# Design review: a minibinder against a bacterial putative restriction endonuclease domain-containing protein

Target sequence: MSTTTAPASTKSRTPTADDLIAMPDDGVRRELIRGELRETPMTRRNRSHSGVEANIAYLLKGWLDRQPEPRGRVHSGEAGFRIRQEPETFVGIDVAYAPPELIAATDPGRPYYDGPPALAVEILSPSDTHEDLVEKIALYLEAGVVVWEVDPDFRTIRVHRPGEEPVMHNVRQRLGGDPYLPGFDESVSRFFE

Starting binder sequence: SVEEELEYYLKKAEKLKDKFLENDDDDDDDDEEIKKEMRKVKKKFLKLLDENIGDSNSSKSWYIFDKFRYLYKFIVKKDR

All structures and binding effects were computed by a model rather than measured.

## Asp50→Ser, Glu51→Asp, Phe65→Gln, Phe68→Tyr

In the binder's second helix, Asp50 hydrogen-bonded to target Asn170 and Arg172, and Glu51 grazed Arg172. In its third helix, Phe65 and Phe68 lay against target Phe154, with Phe65 also reaching Met168. When these changes were introduced, predicted binding weakened sharply. No reliable complex emerged, so lost nonpolar packing is only a possible cause.

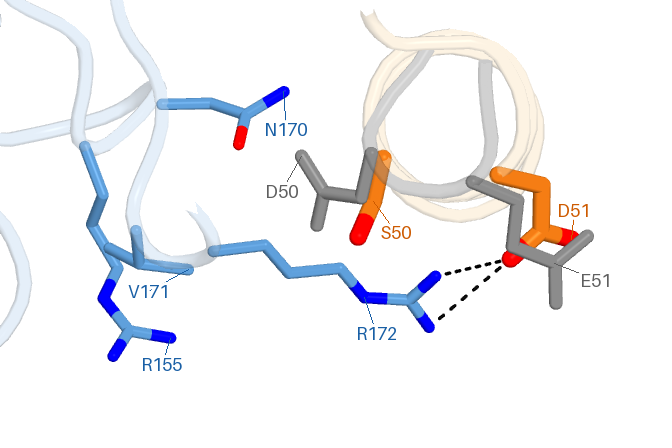
Asp50→Ser and Glu51→Asp near target Asn170 and Arg172, with old side chains gray, new ones orange and target residues blue. Only one of the repeated predictions is pictured each time, with dashes for its possible hydrogen bonds; a bond that most other predictions lack is treated as absent in the text.

## Glu51→Asp, Arg69→Gln

Glu51 skimmed target Arg172, while third-helix Arg69 formed salt bridges with target Glu149 and Asp151 and touched Phe154. Judged against the parent sequence, the pair conferred greatly diminished predicted binding. Asp51 gained a salt bridge to Arg172, but Gln69 kept only Phe154 and a hydrogen bond to Asp151. Removing the positive charge beside two acids was the likely cost.

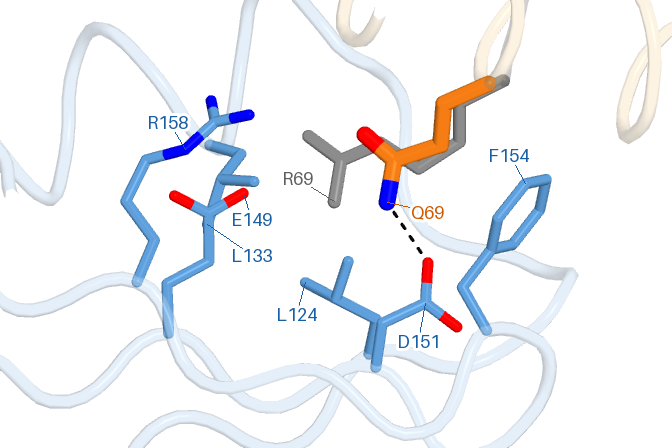
Arg69→Gln near target Glu149, Asp151 and Phe154.

## Asn57→Lys, Lys73→Arg

Loop residue Asn57 hydrogen-bonded to the backbone of target Met168, and third-helix Lys73 paired with target Asp151. The changes were about neutral for predicted binding and were not kept. Lys57 found no stable partner, while Arg73 turned to the target backbone at Ser125 and Asp128, perhaps offsetting the losses.

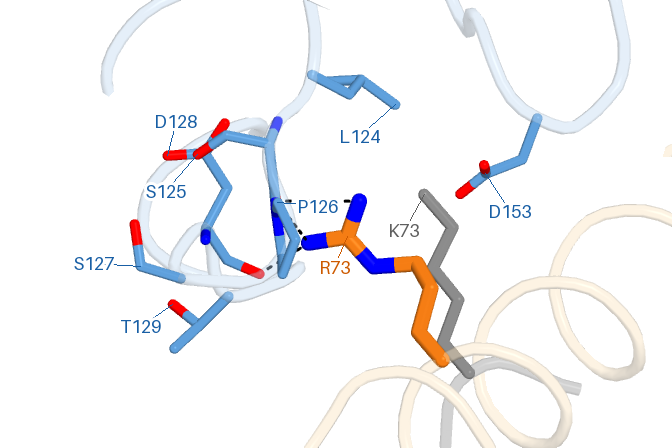
Lys73→Arg near target Ser125 and Asp128.

## Lys42→Asp, Ile53→Met, Phe65→Tyr, Arg69→Leu

Second-helix Lys42 contacted target Asp153 and Phe154, and loop residue Ile53 met target Asn170 and Gln173. Phe65 covered target Phe154 and Met168, and Arg69 bridged target Glu149 and Asp151. With these changes introduced, modelled binding fell steeply. No dependable pose was found, though stripping positive charge opposite an acidic surface plausibly contributed.

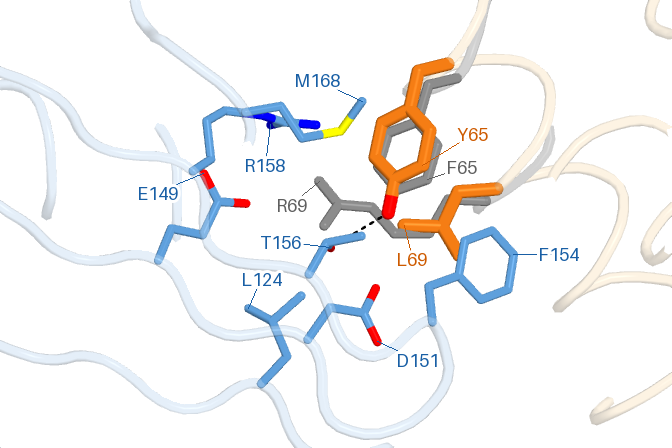
Phe65→Tyr and Arg69→Leu near target Glu149, Phe154 and Met168.

## Asn57→Gln, Lys73→Arg

Asn57 still held the backbone of target Met168, and Lys73 paired with target Asp151. Compared with the parent sequence, this variant conferred improved predicted binding and was carried forward. Gln57 kept the backbone bond and added packing against target Val167 and Met168. Arg73 bridged target Asp151 and Asp153 and touched Leu124. The earlier Arg73 variant differed only in having Lys57, so glutamine was the better choice there, probably because its long amide could both bond and pack.

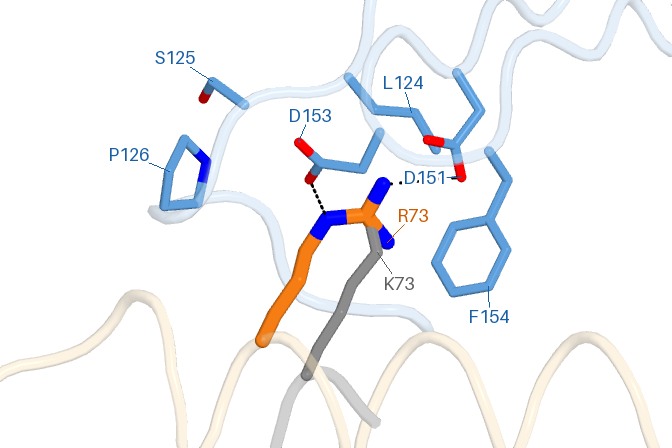
Lys73→Arg near target Leu124, Asp151 and Asp153.

## Lys42→His, Glu51→Asp, Trp62→His, Tyr70→Met

Lys42 touched target Phe154 and the Asp153 backbone, and Glu51 grazed target Arg172. In the third helix, Trp62 rested on target Pro166, while Tyr70 had no consistent partner. The changes helped predicted binding, and this variant became the parent sequence.

His42 preserved the old contacts, Asp51 formed a salt bridge with Arg172, and Met70 reached target His130. His62 hydrogen-bonded to target Arg158 and packed against it, Pro166 and Met168, suggesting that a small polar ring suited this mixed surface. Binder Arg73 lost its salt bridges. No single change could be credited.

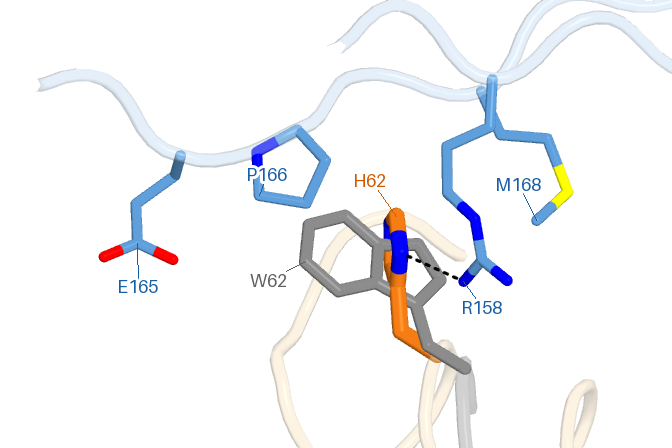
Trp62→His near target Arg158, Pro166 and Met168.

## Leu46→Tyr, Met70→Tyr

Second-helix Leu46 lay against target Phe154, and Met70 against target His130. When both tyrosines were introduced, predicted binding weakened. Tyr46 kept Phe154 and added a hydrogen bond to target Arg155, but Tyr70 lost His130. Flexible methionine may have fitted better, although a cost at position 46 could not be excluded.

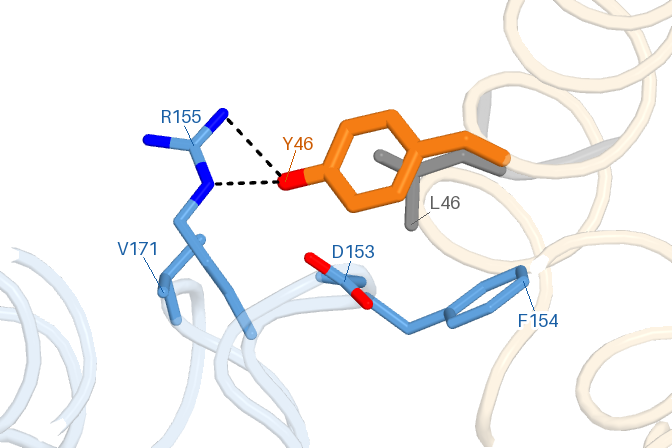
Leu46→Tyr near target Phe154 and Arg155.

## Asp51→Tyr, Ile53→Leu, Gln57→Trp, His62→Trp

Asp51 paired with target Arg172. Ile53, Gln57 and His62 surrounded target Met168, with His62 also bonding to target Arg158. Judged against the parent sequence, the variant conferred diminished computed binding. The new aromatics still packed, but without the salt bridge or hydrogen bonds, and Leu53 only brushed target Asn170. Bulk apparently could not replace polar pairing.

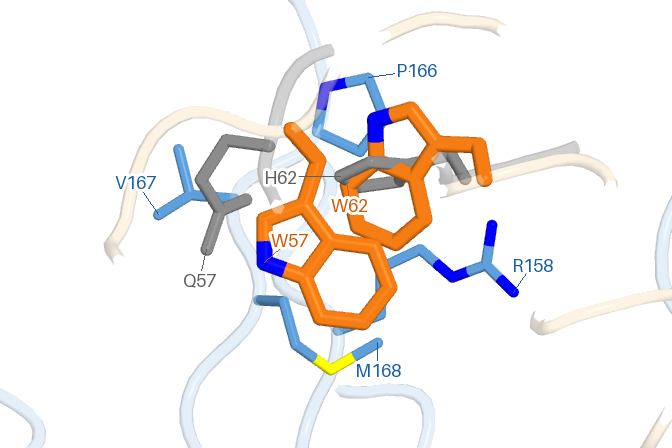
His62→Trp and Gln57→Trp near target Arg158 and Met168.

## Asp50→Asn, Lys77→Tyr

Asp50 formed a salt bridge with target Arg155, as did third-helix Lys77 with target Asp153. The changes were roughly neutral for predicted binding and were not adopted. Asn50 retained a main-chain bond to target Asn170, while Tyr77 hydrogen-bonded to Asp153 and leaned on target Pro126. Neither salt bridge appeared essential.

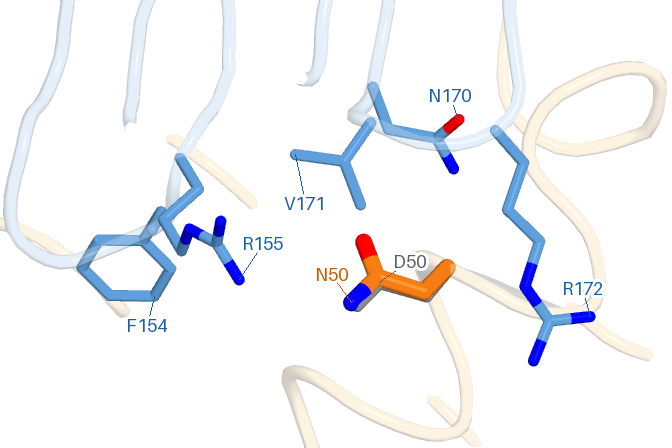
Asp50→Asn near target Arg155 and Asn170.

## Phe45→Tyr, Lys78→Trp

Second-helix Phe45 touched target Phe154, and Lys78, in the binder's tail, scarcely reached target Pro126 and Thr129. With both replaced, predicted binding stayed about the same, and the parent sequence stood. Tyr45 preserved the ring packing and Trp78 made no lasting contact, so the interface changed little.

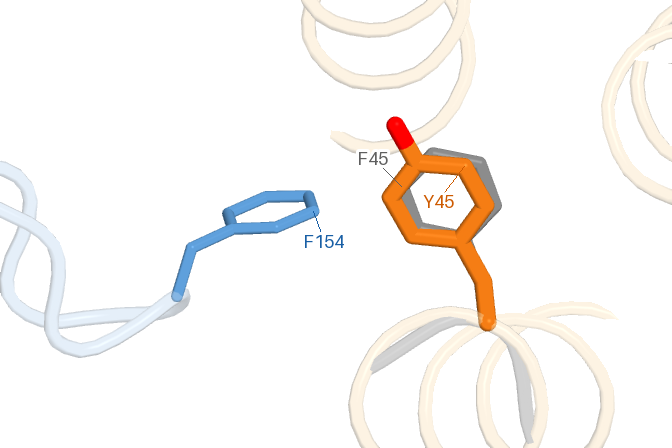
Phe45→Tyr near target Phe154.

## Asp50→Tyr, His62→Gln

Asp50 engaged target Arg155 and Asn170, and His62 bonded to target Arg158. Relative to the parent sequence, the pair conferred no clear change in modelled binding and was set aside. Tyr50 bonded to the target backbone at Phe154 and Arg155 and lay along Asn170 to Arg172. Gln62 kept the Arg158 bond, suggesting that an amide could stand in for histidine.

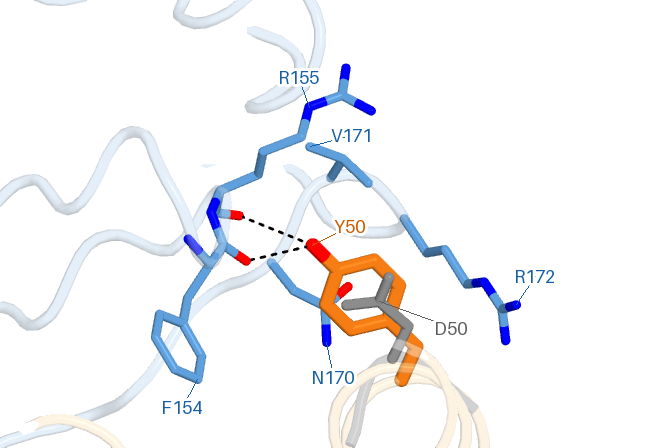
Asp50→Tyr near target Arg155, Asn170 and Arg172.

## Ile53→Val, Arg69→His, Lys77→Leu, Lys78→Ala

Ile53 touched target Met168, Asn170 and Gln173. Arg69 bridged target Glu149 and Asp151, Lys77 paired with target Asp153, and Lys78 was peripheral. The changes hurt predicted binding severely, leaving no trustworthy pose. Histidine, shorter and mostly uncharged, probably could not replace arginine, though its effect was not isolated.

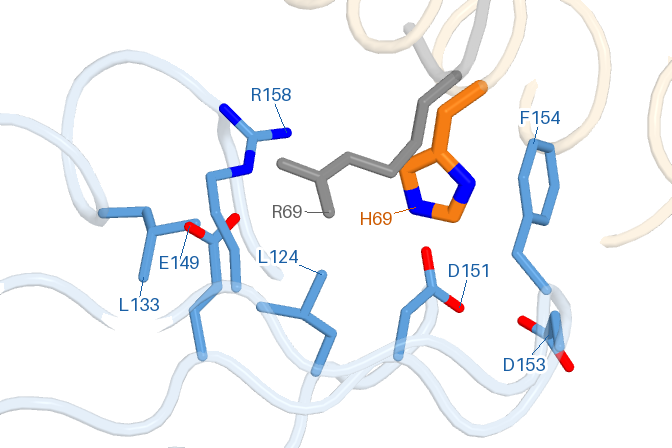
Arg69→His near target Glu149 and Asp151.

## Gln57→His, Phe65→Leu, Asp66→Asn, Lys77→Arg

Gln57 held the target's Met168 backbone, and Phe65 spanned target Phe154, Arg158 and Met168. Asp66 and Lys77 paired with target Arg158 and Asp153, respectively. Once these changes were introduced, predicted binding weakened greatly. His57 touched only target Val167, Leu65 kept only Met168, and Asn66 reduced its salt bridge to a hydrogen bond. Arg77 retained its pairing, so the other three seemed likelier causes.

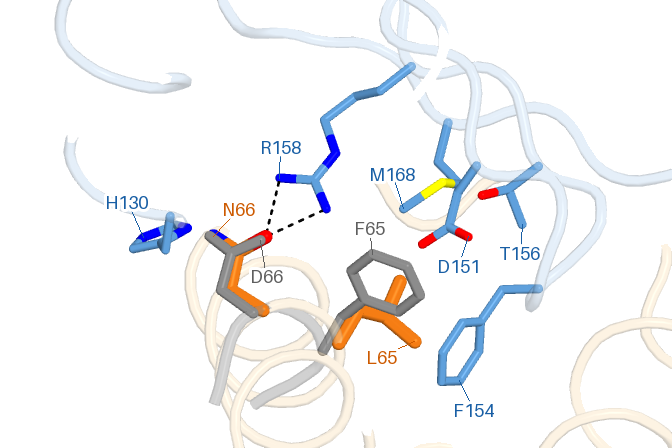
Phe65→Leu and Asp66→Asn near target Phe154, Arg158 and Met168.

## Asp50→Val, Gln57→Met, Asp66→Asn, Lys77→Phe

Asp50, Asp66 and Lys77 paired with target Arg155, Arg158 and Asp153, respectively, and Gln57 bonded to target Met168. Against the parent sequence, this set conferred diminished predicted binding. All four replacements packed against the target, but those salt bridges and the Met168 backbone bond disappeared. The polar losses may have accumulated.

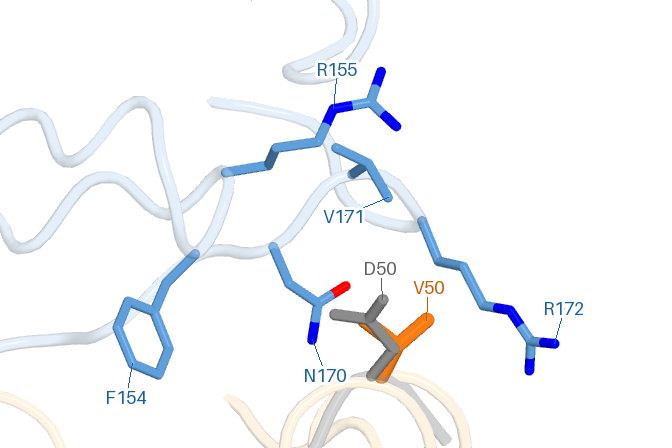
Asp50→Val near target Arg155, Asn170 and Arg172.

## Ile53→Lys, Phe65→Leu

Ile53 covered target Met168, Asn170 and Gln173, and Phe65 covered target Phe154, Arg158 and Met168. The changes hurt predicted binding. Lys53 merely grazed Gln173, and Leu65 reached only Phe154. Both had left Met168, and leucine again seemed too small to span the patch.

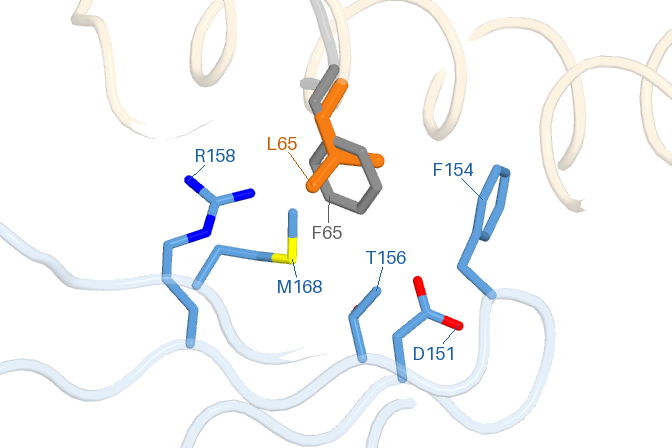
Phe65→Leu near target Phe154 and Met168.

## Phe68→Tyr, Arg69→Met, Arg73→Tyr, Lys77→Asn

Phe68 touched target Phe154, and Arg73 bonded to the target backbone at Ser125 and Asp128. Arg69 and Lys77 supplied salt bridges to target Glu149, Asp151 and Asp153. With these changes introduced, computed binding dropped sharply. Tyr68 and Met69 still met Phe154, Tyr73 hydrogen-bonded to Asp151 and Asp153, and Asn77 touched target Pro126. Neutral contacts apparently could not make up for the lost charges.

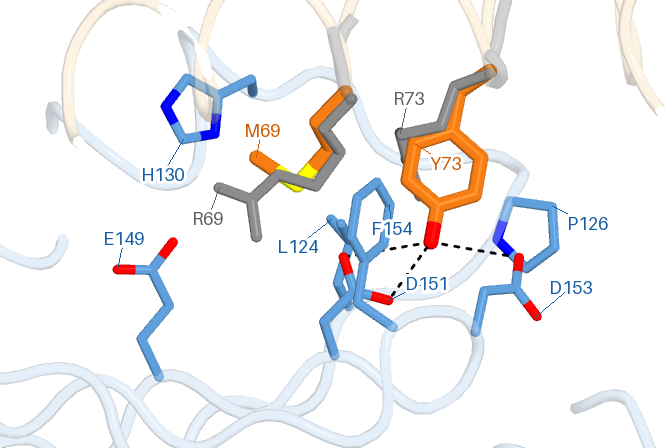
Arg69→Met and Arg73→Tyr near target Glu149, Asp151 and Asp153.

## The final design and what the target favored

The best design carried Lys42→His, Glu51→Asp, Asn57→Gln, Trp62→His, Tyr70→Met and Lys73→Arg. It was predicted to bind far better than the starting binder, with a confidently modelled interface.

Final binder sequence: SVEEELEYYLKKAEKLKDKFLENDDDDDDDDEEIKKEMRKVHKKFLKLLDDNIGDSQSSKSHYIFDKFRMLYRFIVKKDR

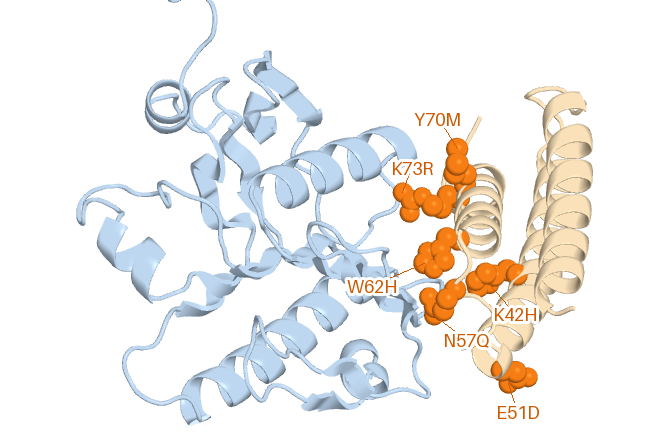
The final complex, with the target pale blue, the binder pale orange and side chains that differ from the start as orange spheres.

The predictions favored Arg69 facing target Glu149 and Asp151, and Phe65 spanning target Phe154 and Met168. Every variant replacing either fared worse, though always with other changes present. Binder Phe45, Leu46, Phe68 and Tyr72 added nonpolar cover around Phe154.

Around that core, they favored Ile53 packing and Gln57 hydrogen bonding at target Met168, a hydrogen-bonding residue at 62 and Asp66 at target Arg158, Met70 at target His130, and Asp51 at target Arg172. Most of these preferences rested on combined changes. Binder positions 45, 50, 77 and 78 tolerated some substitution.

The predictions argued against neutralizing position 69, shrinking position 65, or trading several polar contacts for hydrophobic bulk at once.